User: The target is a DUF1499 domain-containing protein from Comamonadaceae.

Target sequence: MPVTTRLQSARTASTLALLVAGFAAHAVPAAPPVASPATDATRAALACKVTSNCVNSFGTSGLGPLRFEGTPTQAMEALRATLAKFPQAKIVKTDALSMEVVFTTFLGFRDLVDFRVDAEAQRIDYRSRSLVGKYDFGKNRSRMAEFSTQFEARRKR

Starting minibinder: SEEEEIEYNLKLLEIHEKIFKEILKNRLAEKYDEWETDIKRLINLWETWEAEGKLTKEQIKKARKILKKLKKALKKVQRLMAQ

Backbone model:
């Protein structure tokens, strides 16, 4: 264990480094390119079970995370400022790094948006999902596209 | 509960018919896209609940009557949006 398999023990491996073959088992140094993906915890918290009535910021919907500069408090305030432009939105839960918001559509469908702030990655991830019905006909995606547009607009002040 | 959600949406369905008449009467074009999407969601919701056996005969009768009117309105909205 101590010498052979530890991912972080490049120097331990140097005794076995002869090693040449042995520690190739760690990571090939093909680091992922530039993007900081959502953490495993965020991916678990914001997963979509199906895509017919759910989108998120790290899946295949063509949407991405909201980016911010500054503190988590500033990120949460930016969410509130953006939400103020959406009279159909009602914040129903807030924690230090997360927020749950119900959007009520014109005919009364309630869709739930979960936000999670990642201060280290300077990103806000989200999931928009329907609470009723199996198909949203694109509503959750269009909502988050519009929300993202408004969020980015406030950054330009 | 699911039963409470069905009753809630049935009450909304009755209100939607009234609101829909006002939108068409006043030709509120900026609302047609939101209407189209929500009408599709509403039709799909009620048809799915019926197919899954979750509605009483009384609820089916009421929903079908209003949905017939909403399906006609959907076609009219789609025609107006295509102009």
């Amino acid at each position: 264990m101590p010498v052979t398999t530890r991912l972080q023990s490049a120097r331990t491996a140097s005794t076995l480094a002869l090693l040449v073959a042995g520690f190739a088992a760690h990571a090939v140094p093909a680091a992922p390119p530039v993007a900081s993906p959502a953490t495993d915890a965020t991916r678990a918290a914001l997963a979509c079970k199906v895509t017919s009535n759910c989108v998120n910021s790290f899946g295949t919907s063509g949407l991405g995370p909201l980016r911010f500069e500054g503190t988590p408090t500033q990120a949460m305030e930016a969410l509130r400022a953006t939400l103020a432009k959406f009279p159909q939105a009602k914040i129903v839960k807030t924690d230090a790094l997360s927020m749950e918001v119900v959007f009520t559509t014109f005919l009364g469908f309630r869709d739930l948006v979960d936000f999670r702030v990642d201060a280290e990655a300077q990103r806000i991830d989200y999931r928009s999902r329907s609470l009723v019905g199996k198909y949203d006909f694109g509503k959750n995606r269009s909502r988050m596209a519009e929300f993202s547009t408004q969020f980015e607009a406030r950054r330009k002040r | 509960s699911e039963e409470e959600e069905i009753e809630y949406n049935l009450k909304l369905l009755e209100i939607h018919e009234k609101i829909f008449k006002e939108i068409l009467k006043n030709r509120l074009a900026e609302k047609y896209d939101e209407w189209e999407t929500d009408i599709k969601r509403l039709i799909n919701l009620w048809e799915t609940w019926e197919a899954e056996g979750k509605l009483t005969k009384e609820q089916i009768k009421k929903a079908r009557k209003i949905l017939k009117k909403l399906k006609k309105a959907l076609k009219k909205v789609q025609r107006l949006m295509a102009q």

Expert: All structures and binding changes described here are computed predictions, unconfirmed by measurement.

User: What does Ile19→Thr + Arg41→Lys do to the binder?

Expert: It gives a poorer predicted binder, so the start remains the baseline. Ile19 rests against the target's Phe106, whereas Thr19 finds no lasting partner. Lys41 keeps arginine's salt bridge to target Asp111 and hydrogen bond to Ser130, but trades contact with Asp136 for a hydrogen bond to the Val132 backbone. This step alone cannot apportion the loss.

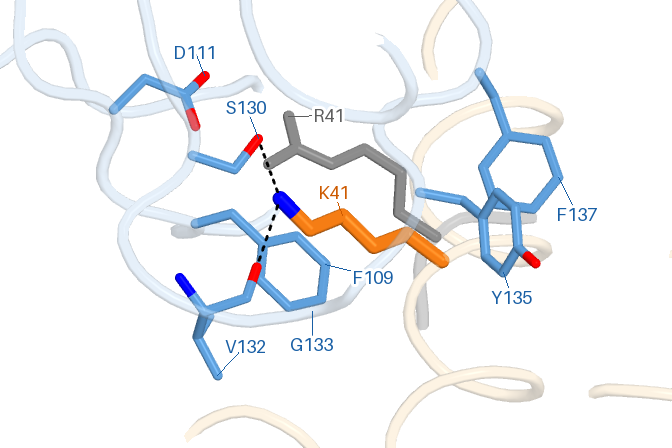
Arg41→Lys, with the old side chain gray, the new one orange, and target residues including Phe109, Asp111 and Ser130 blue. In every panel, a dashed line is a polar contact in that particular model; a bond that most other predictions lack is treated as absent in the text.

User: How about Glu34→Asp + Leu42→Ala, in the second helix?

Expert: The pair is a predicted gain and becomes the baseline. Glu34 only grazes the target's Phe106 and Lys139, while the shorter Asp34 forms a salt bridge with that lysine. Ala42 meets target Phe109 as leucine does, and binder Lys31 leaves Phe106. The new charge pair may explain the gain, but neither substitution is tested alone.

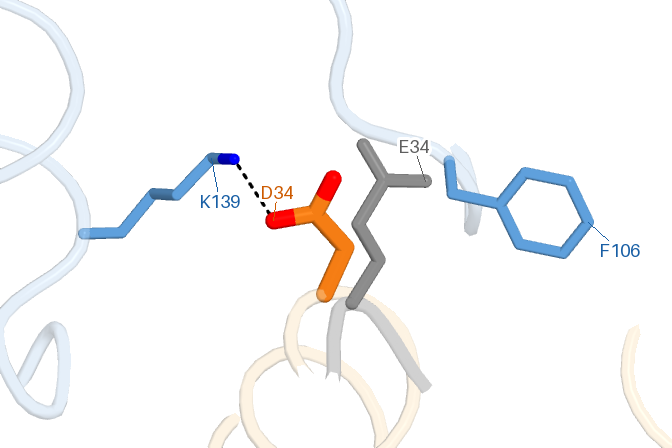
Glu34→Asp beside target Phe106 and Lys139.

User: And Asp38→Thr + Glu52→His?

Expert: This variant is far less likely to bind, by the model, and is dropped. In the baseline, Asp38 hydrogen-bonds to the target's Thr105 and the backbone of Phe106 and Leu107, while Glu52 pairs with target Lys134. The variant cannot be placed reliably, so its contacts are unknown. Removing both carboxylates plausibly costs it those polar anchors.

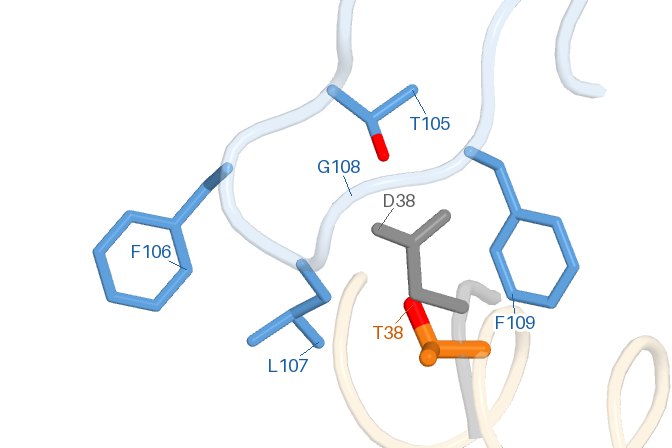
Asp38→Thr with the target stretch from Thr105 to Phe109.

User: What does Arg41→Lys do by itself?

Expert: It is inferior by the score, so arginine stays. Lysine again bonds to the target's Asp111, Ser130 and Val132 backbone but loses Asp136, and binder Asn44 parts from target Tyr135. Arginine's broad, flat guanidinium group probably fits this site better, offering something beyond its positive charge.

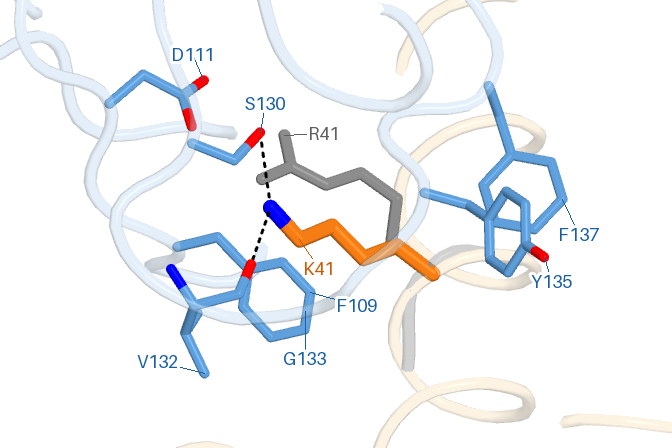
Arg41→Lys among target Phe109, Asp111, Ser130, Val132 and Phe137.

User: What about His16→Gln, in the first helix?

Expert: It is predicted to stabilize the complex and is carried forward. Glutamine preserves histidine's packing and backbone hydrogen bond with target Leu107 and also reaches Phe109. Binder Ile19 gains contact with Leu107, while binder Tyr8 leaves target Arg110. The flexible amide may supply the same bond while allowing a closer fit.

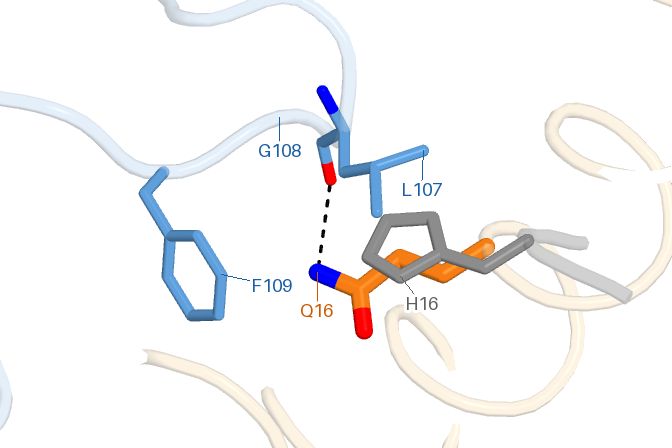
His16→Gln near target Leu107, Gly108 and Phe109.

User: How does Phe20→Val compare?

Expert: The result is a better predicted binder and the new baseline. Phenylalanine hardly reaches target Leu107, yet the smaller valine nestles against it. Binder Trp35 also picks up Leu107, though Thr48 loses target Lys134. Removing the ring may let the helices settle around the target's leucine.

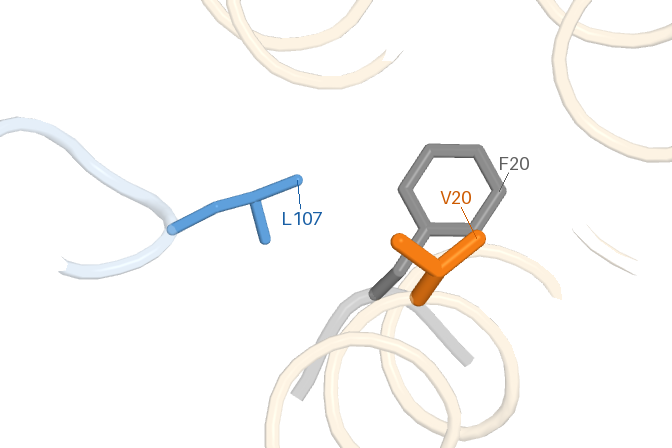
Phe20→Val next to target Leu107.

User: What happens with Ala42→Gly?

Expert: That is a predicted loss, and alanine is retained. Its methyl group lies against target Phe109, which glycine scarcely contacts. Among other shifts, binder Lys31 and Trp35 lose the target's Phe106 and Leu107, respectively. Glycine removes nonpolar surface and tends to loosen helices, and either effect could contribute.

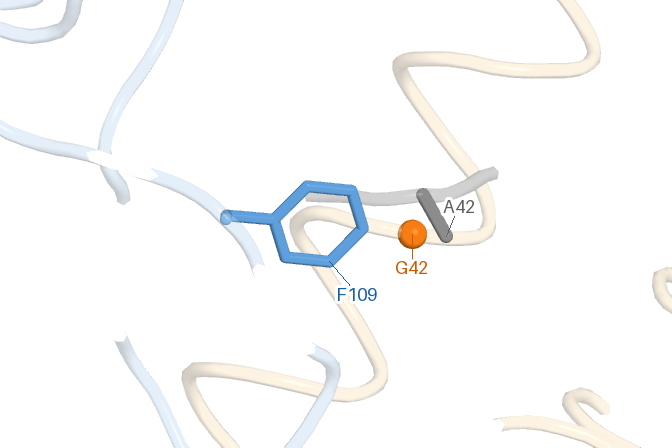
Ala42→Gly facing target Phe109.

User: And Asn9→Trp + Ile39→Tyr?

Expert: Together they are far inferior by the score, and neither is kept. Trp9 covers the target's Gly108, Phe109 and Val132, where asparagine makes only glancing contact. Position 39 stays at the fringe of target Leu107. However, binder Gln16 loses its hydrogen bond to Leu107, and binder Lys31 and Asp34 leave Phe106. Despite new contacts elsewhere, one or both bulky rings may distort the fit.

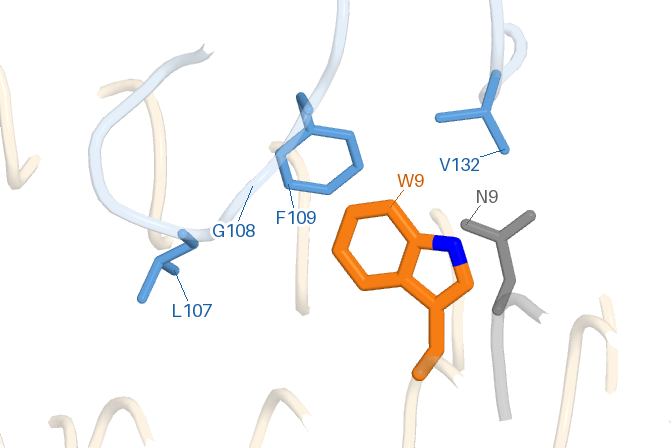
Asn9→Trp with target Leu107, Gly108, Phe109 and Val132.

User: What does Ile39→Asn do?

Expert: It is predicted to destabilize the complex, so the baseline stands. Neither side chain does more than brush target Leu107, but Gln16 again loses its bond to that residue's backbone, even as some packing appears elsewhere. Since both variants that replace Ile39 lose this bond, isoleucine may support the interface indirectly by positioning the helices.

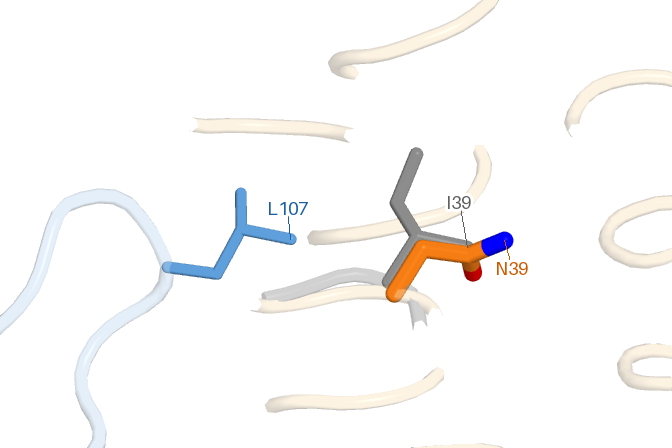
Ile39→Asn near target Leu107.

User: How about Leu12→Phe + Asp34→Asn?

Expert: This step yields a poorer predicted binder and is set aside. Phe12 adds target Leu107 to leucine's contact with Gly108. Asn34 still meets target Phe106, but the salt bridge to Lys139 becomes a hydrogen bond, and binder Trp49 loses target Val132. The missing charge, the larger ring or both could be responsible.

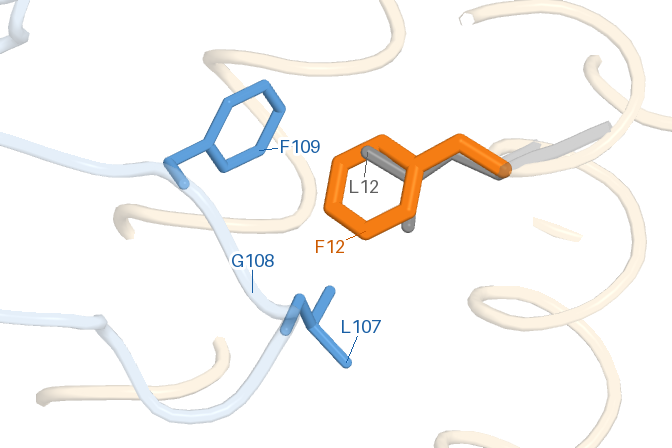
Leu12→Phe by target Leu107, Gly108 and Phe109, with the old binder overlaid on the new pose.

User: And Glu5→Gln?

Expert: The two designs are about level by the score, so Glu5 remains. Glutamate leans on target Val132, while glutamine only skims Leu131 and Val132. Glu5's starting salt bridge to target Arg110 is already absent in this baseline, which may be why its charge matters little.

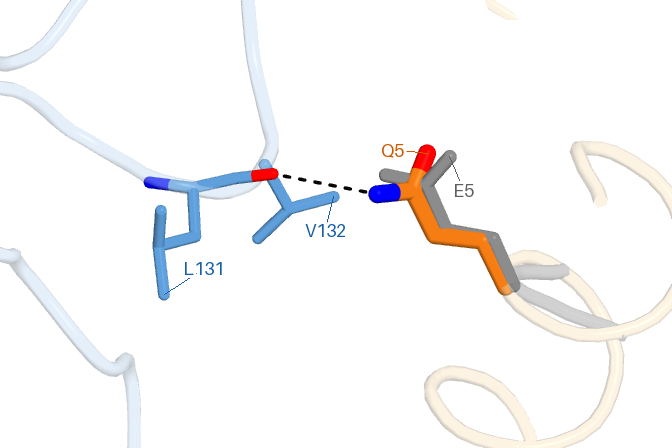
Glu5→Gln by target Leu131 and Val132, with the old binder overlaid on the new pose.

User: What about Leu12→Tyr?

Expert: It brings a large predicted loss, and leucine stays. Both residues sit against target Gly108, but binder Ile19 loses target Leu107. That modest change does not fully explain the drop. An aromatic ring may fit poorly so close to the target backbone, consistent with the variant containing Phe12.

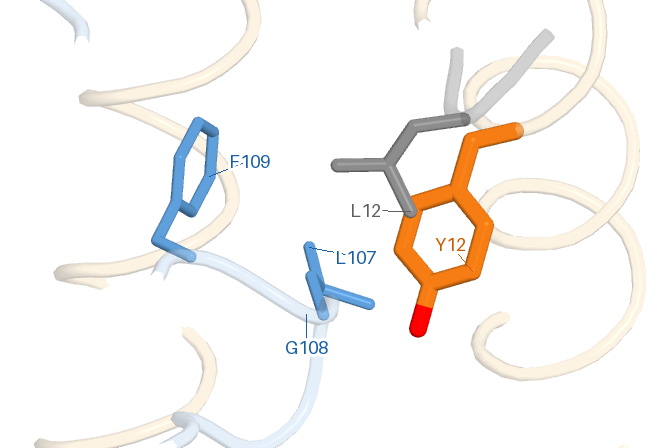
Leu12→Tyr opposite target Leu107, Gly108 and Phe109.

User: How does Asn44→His fare?

Expert: Predicted binding is essentially unchanged, and the baseline keeps Asn44. Either side chain lies against the target's Tyr135 and Phe137, suggesting that this aromatic patch accepts an amide or an imidazole about equally.

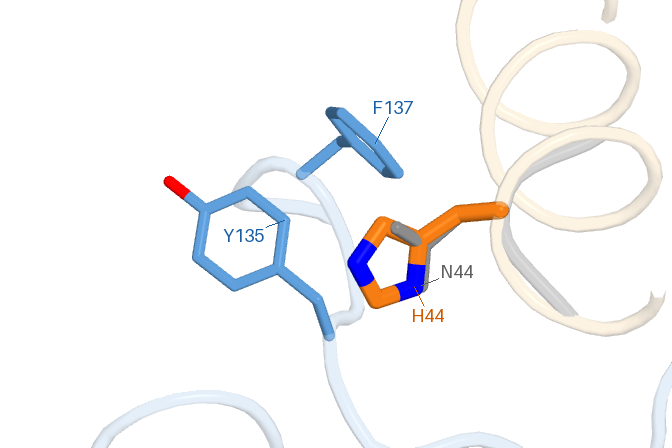
Asn44→His by target Tyr135 and Phe137, with the old binder superimposed on the new pose.

User: And Ile23→Val + Trp35→Met?

Expert: The pair is superior by the score, and both enter the baseline. Val23 engages target Phe106, whereas Ile23 has no persistent contact. Met35 keeps Phe106 but gives up tryptophan's contact with Leu107. Binder Ile19, Asp38 and Thr48 gain the target's Phe106, Phe109 and Lys134, respectively, while Asp34 leaves Phe106. Smaller nonpolar side chains may seat this loop better, though their separate effects are unknown.

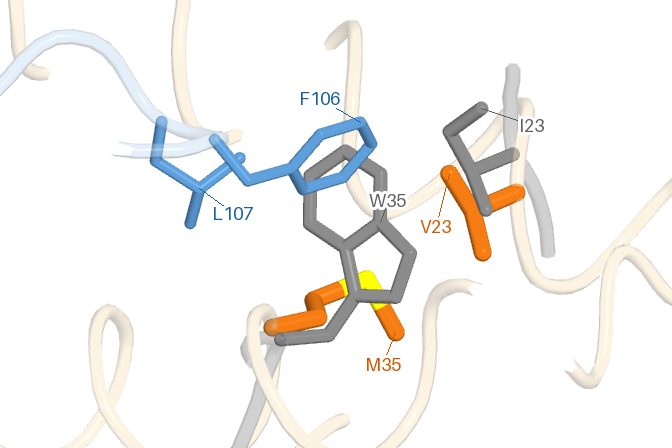
Ile23→Val + Trp35→Met around target Phe106 and Leu107.

User: What does Thr48→Ile do?

Expert: It makes no appreciable predicted difference, so threonine is retained. Isoleucine keeps the contact with target Lys134 and adds Tyr135, but extra nonpolar contact here apparently offers little.

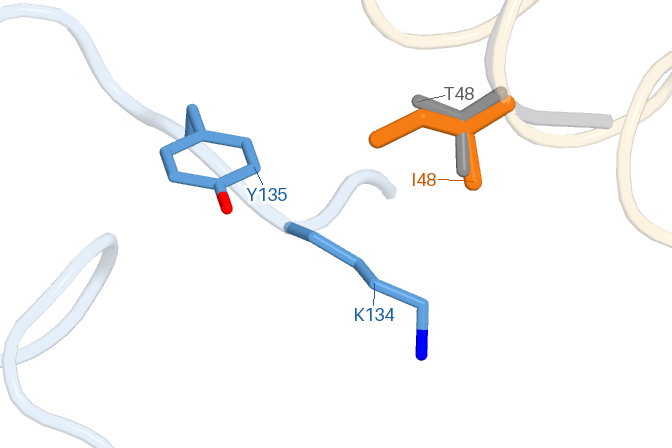
Thr48→Ile alongside target Lys134 and Tyr135.

User: What about Asn9→Asp + Arg41→Pro?

Expert: By the model, this variant is much less likely to bind, and it is discarded. No dependable bound arrangement emerges for it. In the baseline, Asn9 only grazes the target, while Arg41 bonds to its Asp111 and Ser130 and lies against Phe109, Asp136 and Phe137. Proline cannot reproduce those bonds and tends to break helices, making it the likelier cause, although Asp9 may contribute.

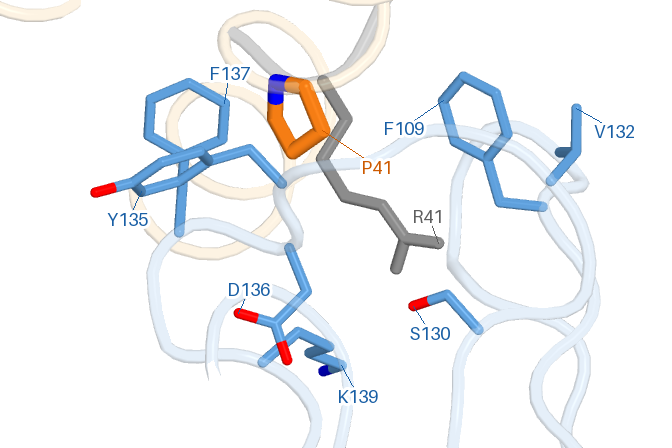
Arg41→Pro near target Phe109, Ser130, Asp136 and Phe137, with the variant overlaid on the earlier design's pose.

User: Which design ranks highest overall?

Expert: The baseline carrying His16→Gln + Phe20→Val + Ile23→Val + Glu34→Asp + Trp35→Met + Leu42→Ala. It is a far better predicted binder than the start, with a confidently modelled interface.

Its sequence: SEEEEIEYNLKLLEIQEKIVKEVLKNRLAEKYDDMETDIKRAINLWETWEAEGKLTKEQIKKARKILKKLKKALKKVQRLMAQ

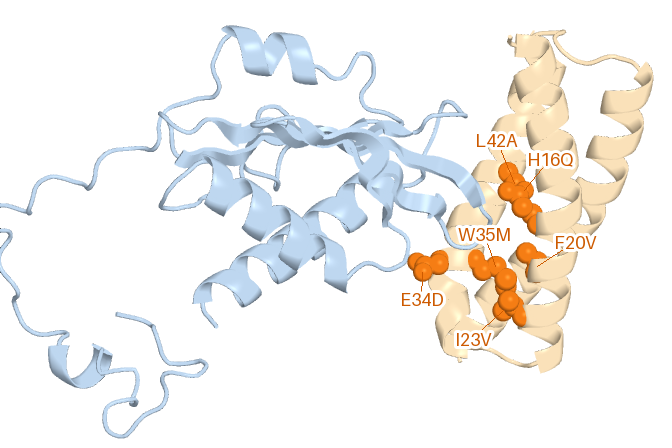
The whole final complex, with the target pale blue, the binder pale orange, and side chains that differ from the start as orange spheres.

User: What does this target want from a binder?

Expert: The predictions favor polar anchors surrounded by compact nonpolar packing. The binder's anchors are Arg41 for target Asp111 and Ser130, Gln16 for the Leu107 backbone and, judging from paired substitutions, Asp38 for Thr105 and the adjoining loop and Asp34 for Lys139. Binder Glu52 may also help through target Lys134.

Around the target's Phe106 and Leu107, the favored design uses moderately sized hydrophobic residues at binder positions 19, 20, 23 and 35. It has Leu12 against target Gly108, Ala42 against Phe109, and Ile39 as likely structural support. Positions 5, 44 and 48 tolerate the substitutions tried.

The predictions argue against tyrosine at 12, asparagine at 39, lysine at 41 and glycine at 42. Paired steps also suggest avoiding proline at 41, bulky rings at 9 and 39, and loss of the acidic anchors.